The target is heat shock protein 15, a bacterial protein that associates with the large ribosomal subunit. The site combines an acidic stretch, a helix bearing both nonpolar and charged side chains, neighbouring strands and loops, and the C-terminal tail.

Target sequence: MSKSLENDAVETMRIDKWLWAARFFKTRSIAKAAIEGGKVHHNNERVKVSKEIRVGMELIIQQGFDKKTVVVKALSNTRGPAPVAQQLYEETEVSIARRELIASQRKLHNLARPDHRPSKKDRRQINRFKQDNDQHWSYGDE

The starting design is a helical minibinder of 92 residues: SERRRRRYMLQLLEDLQLLLNYGARSATAFFNDAERKADQLAQQAGDNPKAQGVIGKMQETLAAGRARQISKQERTRRMKALIAEAQRIMAQ

Computed backbone of the complex, before any changes:
């Protein structure tokens, strides 16, 4: 018996099949090509196509221009519809924050264009971003 | 490699800083992400006692924050100081 007993009991599956099942890529062949192209990382290292994953693993997945960090929540050998597939993973808060920051920076750039006139929605979105960073919400204030 | 590991540790520290500055959708989501990042840092730090000491203090600070034993302001202040210290260690 070793400290790794829990690892011996942990279910795993091939990462290319999981990426297809979770609907990150349309086919396993496309998933394999993405892995081979360096579009999938674990612990900041490129994964091999043969990599097996388990629940709890964190993956960085690039789909075109979108980059997401997700935690594996479940394994599945089947590719269900999008709502079911989305239950196989959860995007991390850091990943969401980084995407929203990038989107806000793009909006600020567009607002600085000579011909752009900001809408009320644009101004409200910018103010919410600043307020979140200024920590107006506090879990400790209840 | 050691260079890749150090770069990853620096990225993990930047992720923690972003999380502290930007926040999360809930307190639970914040602590789940922050603790995962600290655990990843501990795994990457290996046998480096200075890094492990700082990361241990991060883990203790996060646990105290989740248990509401310190305020959000105090938790954030301590975490930012610890992140800066860890960044100095990684820059050497």
């Amino acid at each position: 018996m070793s400290k790794s007993l829990e690892n011996d009991a942990v279910e795993t599956m091939r990462i290319d099949k999981w990426l297809w099942a979770a609907r990150f890529f349309k086919t396993r062949s496309i998933a394999k090509a993405a892995i081979e192209g360096g579009k999938v990382h674990h612990n900041n290292e490129r994964v091999k196509v043969s990599k097996e994953i388990r629940v709890g693993m964190e993956l960085i997945i690039q789909q075109g221009f979108d980059k997401k960090t997700v935690v594996v929540k479940a394994l599945s050998n089947t590719r269900g519809p999008a709502p079911v597939a989305q239950q196989l993973y959860e995007e991390t808060e850091v990943s969401i924050a980084r995407r929203e920051l990038i989107a806000s920076q793009r909006k600020l750039h567009n607002l600085a264009r000579p011909d752009h006139r900001p809408s009320k929605k644009d101004r409200r979105q910018i103010n919410r971003f600043k307020q979140d960073n200024d920590q107006h919400w506090s879990y400790g204030d209840e | 490699s050691e260079r890749r590991r150090r770069r990853y540790m620096l990225q993990l520290l930047e992720d923690l800083q972003l999380l502290l500055n930007y926040g999360a959708r809930s307190a639970t989501a914040f602590f789940n992400d922050a603790e995962r990042k600290a655990d990843q840092l501990a795994q990457q730090a290996g046998d480096n006692p200075k890094a492990q000491g700082v990361i241990g203090k991060m883990q203790e600070t996060l646990a105290a924050g989740r248990a509401r034993q310190i305020s959000k302001q105090e938790r954030t202040r301590r975490m930012k100081a610890l992140i800066a210290e860890a960044q100095r260690i990684m820059a050497q």

All structures and binding changes here come from computation, not measurement. Each variant mutates the binder and is compared with the reference, the best design so far.

What follows from D15->H, L20->F, F31->Y and R75->L? Binder D15 packs against target V94 and forms a salt bridge with target R98. Binder F31 rests on target Y139, which R75 grazes, while L20 has no stable contact.

Prediction: The variant scores far below the reference, and no reliable pose emerges. Losing the salt bridge may contribute, but the mutations cannot be separated.

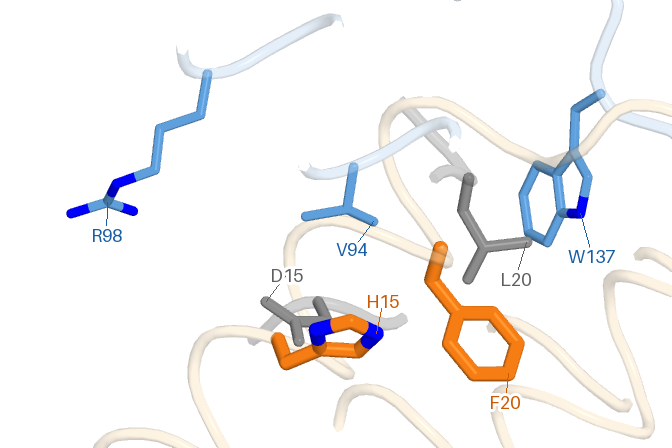
D15->H and L20->F near target V94, R98 and W137, with old side chains gray, new ones orange and target residues blue. Each close-up shows one of several predicted models, with close polar atoms joined by dashes; only those that persist from model to model count as bonds in the text.

How do R36->Q and K72->E fare? Binder R36 lies against target V71, while binder K72 hydrogen-bonds to the backbone of target W137 and touches target Y139.

Prediction: Predicted affinity decreases sharply, and the binder cannot be placed with confidence. Removing positive charge plausibly suits this acidic site poorly.

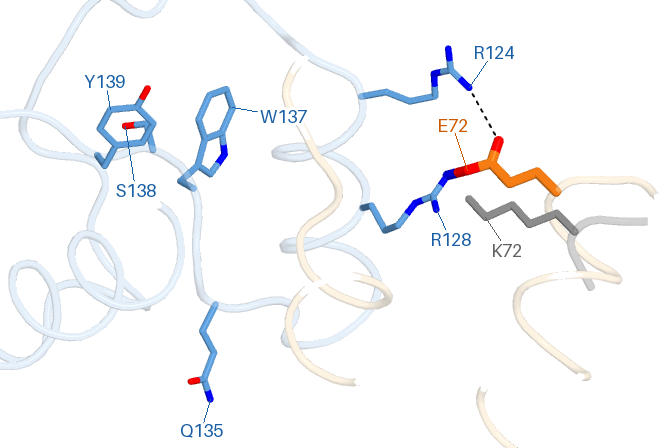
K72->E beside target W137, S138 and Y139.

What about Y8->M with Y22->R, both in helix 1? Binder Y8 meets target N43 and N44, and binder Y22 brushes target A97, D132 and N133.

Prediction: The pair is predicted to be very damaging, leaving the pose uncertain. Loss of the ring at binder position 8 is one possible cause.

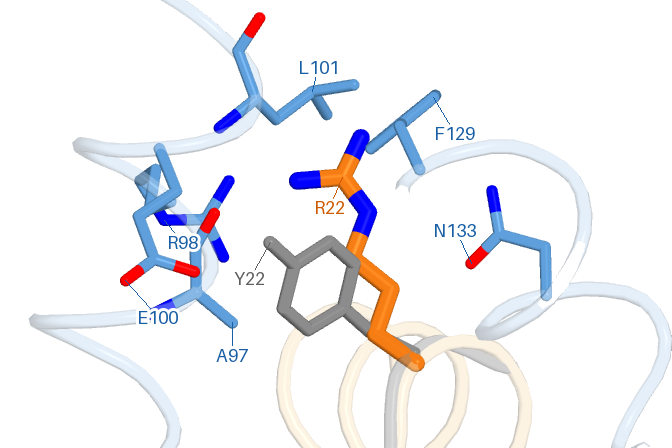
Y22->R, overlaid on the reference pose, near target A97, E100 and N133.

Do L20->M and Q40->Y change anything? Binder L20 lacks a regular partner, while Q40, in helix 2, hydrogen-bonds to target E58.

Prediction: The mutations are predicted to be tolerated, scoring about level with the reference, which is kept. In a shifted pose, binder Y40 packs against target E58. That glutamate gains a salt bridge with binder R36 but also sits near the like charge of binder D33, so gains and losses may cancel.

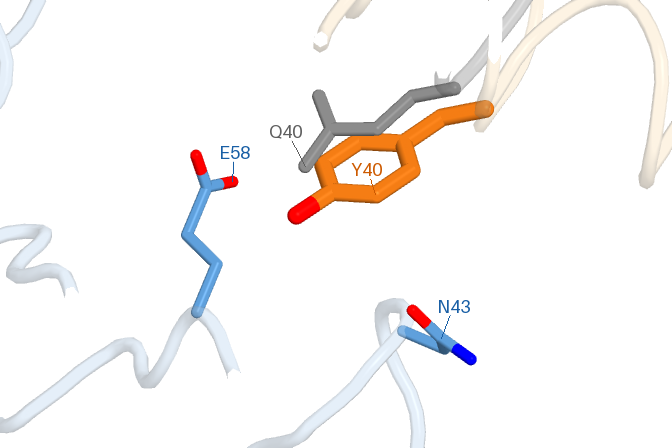
Q40->Y with target N43 and E58.

Where do L19->V, A24->I, R36->K and Q40->M lead? The original residues contact target V94, E93, V71 and E58, respectively.

Prediction: This variant comes out far behind in the prediction, without a dependable pose. A branched isoleucine could crowd the binder's loop, though any of the mutations might be responsible.

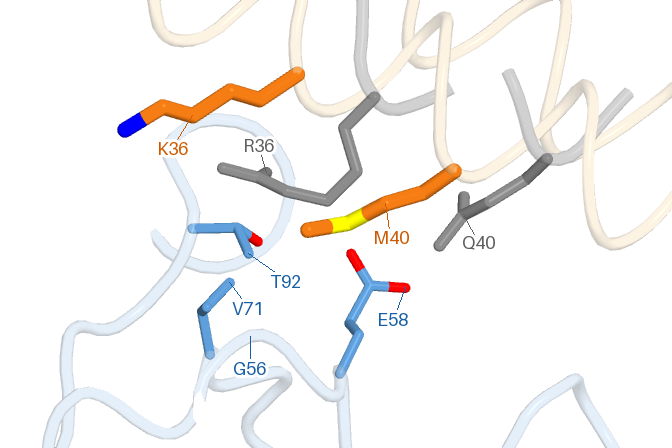
Q40->M and R36->K, overlaid on the reference pose, near target E58, V71 and T92.

What is the effect of N21->A, R25->Q, A27->G and R36->M? Binder R25 holds target E93 through a salt bridge, packing and a backbone hydrogen bond. Binder N21 skims target N133, and binder A27 and R36 touch target Y139 and V71, respectively.

Prediction: The set is predicted to be very harmful, and no convincing complex forms. Removing arginines from an acidic site is a reasonable suspect, and glycine may also loosen helix 2.

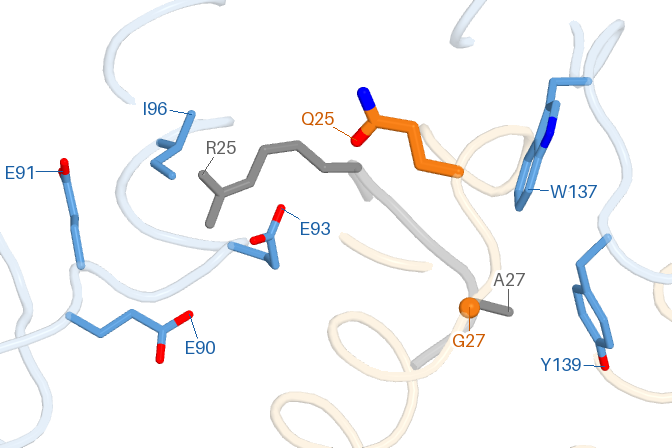
R25->Q and A27->G, overlaid on the reference pose, near target E90, E93 and Y139.

How does N21->E with S26->M compare? These binder residues only graze target N133 and W137, respectively.

Prediction: It scores below the reference. Neither new side chain finds a lasting partner, the pose moves, and binder R25 stops packing against target E93. The cost may therefore be indirect.

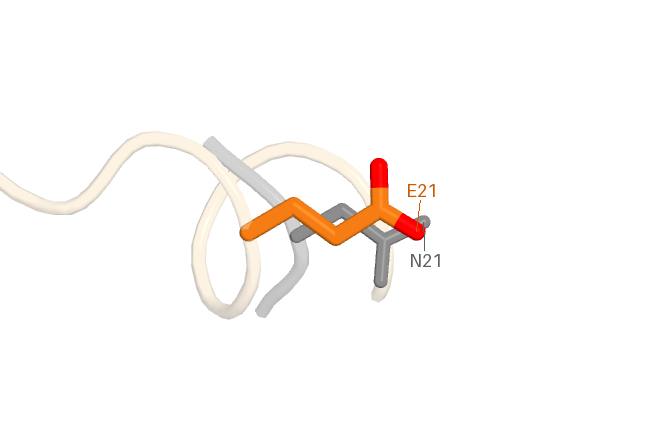
N21->E, with no target residue near enough to draw.

What happens with D15->W, L19->F, A24->Q and R68->E? Binder D15 and L19 share target V94, and D15 also pairs with target R98. Binder A24 sits against target E93, while R68 makes no consistent contact.

Prediction: Predicted affinity decreases greatly, and the pose is unresolved. The larger side chains may not fit against the target helix, and tryptophan cannot replace a salt bridge.

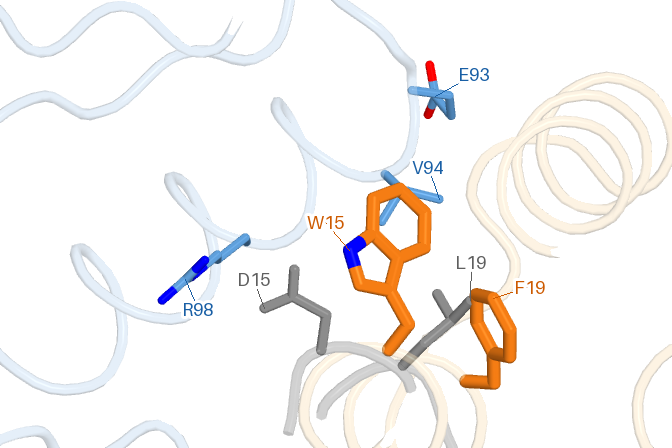
D15->W and L19->F by target E93, V94 and R98.

What do Y22->R and D33->E do together? Binder Y22 lightly touches target A97, D132 and N133. Binder D33 packs against target T92 and E93 and hydrogen-bonds to the backbone of target E93 and V94.

Prediction: The pair is predicted to be advantageous, and this variant becomes the reference. Binder R22 rests on target A97 and forms a salt bridge with target E100. Binder E33 keeps the backbone bonds and adds packing against target V94, which binder L19 releases, while binder R36 pairs with target E58. Better charge matching is a likely reason. Since Y22->R scores poorly alongside Y8->M, the accompanying mutation evidently matters.

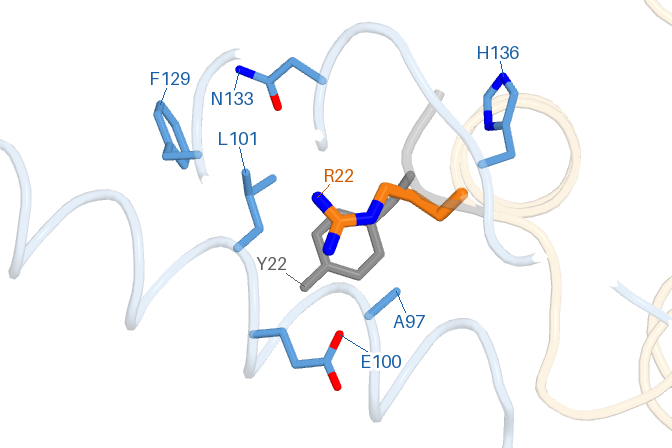
Y22->R among target A97, E100, L101 and N133.

What comes of adding E14->D, L18->V, A27->S and D39->A? Binder E14 just reaches target R98, binder L18 covers target A97 and R98, and binder A27 meets target Y139. D39 has no steady partner.

Prediction: Predicted affinity increases, and all these mutations pass into the new reference. Binder D14 forms a salt bridge with target R98, and binder V18 settles against target V94. Binder S27 makes a backbone-to-backbone hydrogen bond with target G140 and contacts target E142, while A39 stays unengaged. Shorter side chains may seat helix 1 better, but the tail contacts could matter as much.

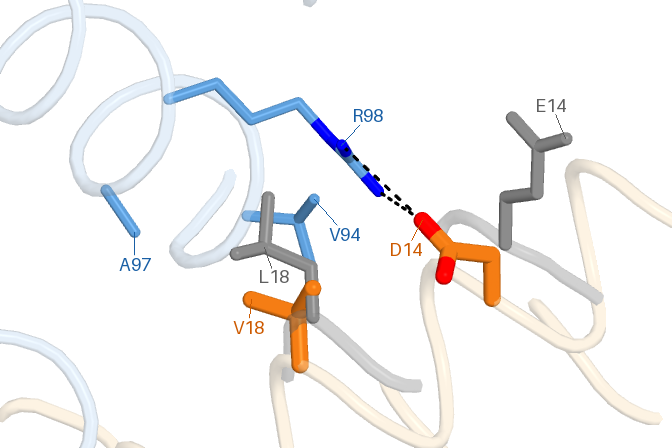
L18->V and E14->D facing target V94, A97 and R98.

How are L19->I and E33->Q received? Binder L19 now touches target E93, while binder E33 lies against target T92 and E93 and bonds to the backbone of target E93 and V94.

Prediction: The variant scores far below the reference, with no trustworthy pose. Neutral glutamine probably accepts backbone hydrogen bonds less well than a carboxylate, although isoleucine may share the blame.

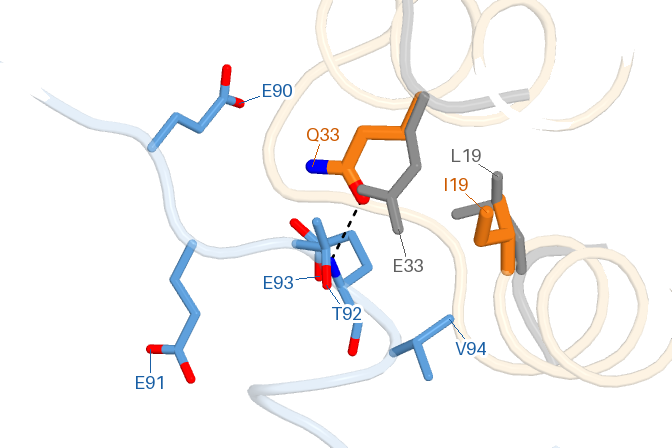
E33->Q and L19->I near target T92, E93 and V94.

What if helix 2 carries R36->K and K37->T? Both original residues form salt bridges with target E58, and R36 also leans on target V71.

Prediction: The change is predicted to be highly damaging. Binder K36 keeps its salt bridge but loses the packing, and T37 disengages. Binder Q40 and S27 lose their contacts with target E58 and E142, respectively. New packing by binder V18 and L19 apparently cannot offset the thinner network around target E58.

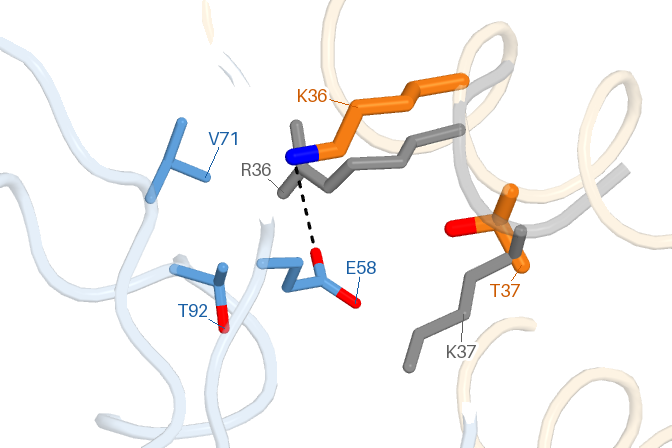
R36->K and K37->T with target E58, V71 and T92.

How do R4->N, N21->M, R22->H and E33->W play out? Binder R4 and N21 brush target N44 and W137, respectively. Binder R22 now rests on target A97 and W137, and E33 bonds to the target backbone.

Prediction: The variant comes out far behind in the prediction. Binder N4 and M21 remain peripheral, and H22 meets target A97 and L101. Binder W33 spreads over target V71, E90, T92 and E93 without the backbone bonds. The pose shifts, and binder R25 loses contacts with target E90, E91 and E93. Added packing seems a poor substitute for these polar interactions.

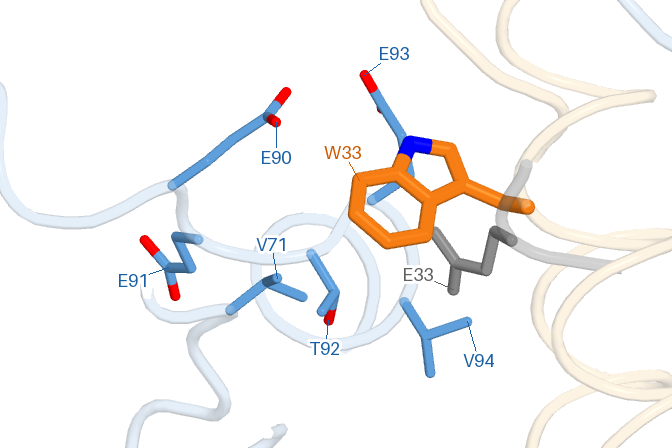
E33->W amid target V71, E90, T92 and E93.

What results from D14->R, R25->A, S27->I and Q43->M? Binder D14 pairs with target R98, and binder R25 with target E90 and E93. Binder S27 engages the target's tail, and Q43 grazes target N43.

Prediction: Predicted affinity decreases steeply, and the binder's placement is unclear. Likely contributors are the lost salt bridges and repulsion between binder R14 and target R98.

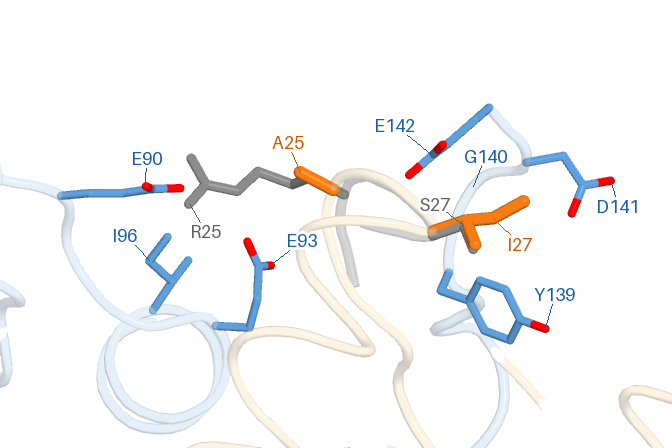
R25->A and S27->I, overlaid on the reference pose, near target E90, E93, G140 and E142.

How does the binder's loop respond to G23->Y and A24->N? G23 skims target W137, S138 and Y139, while A24 packs against target E93 and shares a backbone hydrogen bond with target G140.

Prediction: The pair is predicted to be strongly harmful. In an altered pose, binder Y23 finds no stable contact, and N24 only brushes target E93, without the bond to the tail. Binder V18, R25 and S27 also lose contacts, despite gains by L19 and R22. The loop may need small residues to keep its shape and fit.

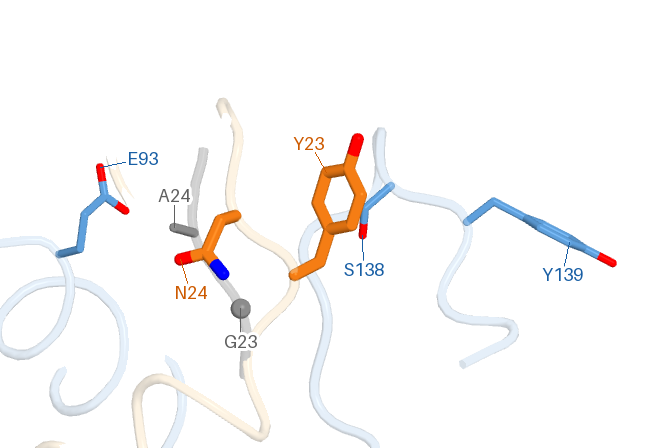
G23->Y and A24->N near target E93, S138 and Y139, with the reference binder overlaid on the variant's pose.

What do D15->N and R75->K bring? Binder D15 touches target V94 and forms a salt bridge with target R98, while R75 has no persistent contact.

Prediction: The variant scores below the reference. Binder N15 keeps the packing but offers target R98 only a hydrogen bond. Binder K75 remains unengaged, and S27 loses target E142. The missing negative charge is the likeliest explanation.

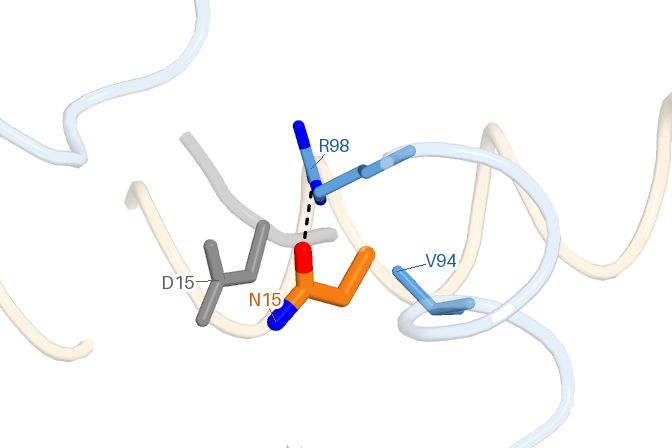
D15->N beside target V94 and R98.

The best design carries E14->D, L18->V, Y22->R, A27->S, D33->E and D39->A. It scores far above the starting design, and its interface is predicted with confidence.

Final sequence: SERRRRRYMLQLLDDLQVLLNRGARSSTAFFNEAERKAAQLAQQAGDNPKAQGVIGKMQETLAAGRARQISKQERTRRMKALIAEAQRIMAQ

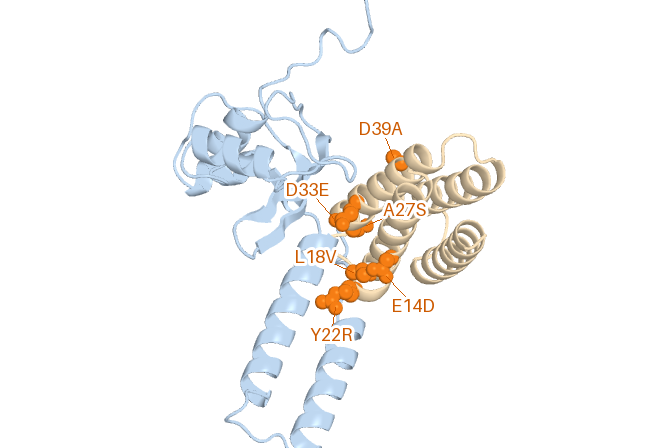
The final complex, with the target pale blue, the binder pale orange and side chains that differ from the start as orange spheres.

The predictions favor a binder that matches this target's charges locally and bonds to its backbone, though grouped mutations leave each position's role an inference. On binder helix 1, they favor acidic D14 and D15 facing target R98, compact V18 against target V94, R22 against target A97 and W137, and aromatic Y8 by target N43 and N44. In and beside the binder's loop, they favor R25 for target E90, E91 and E93, surrounded by small G23, A24 and S27, which let the backbone approach target G140. On binder helix 2, they favor the E33 carboxylate at the backbone of target E93 and V94, with binder R36, K37 and Q40 gathered around target E58. They disfavor variants that neutralize or reverse these charges, enlarge the small loop residues, or trade backbone hydrogen bonds for bulk.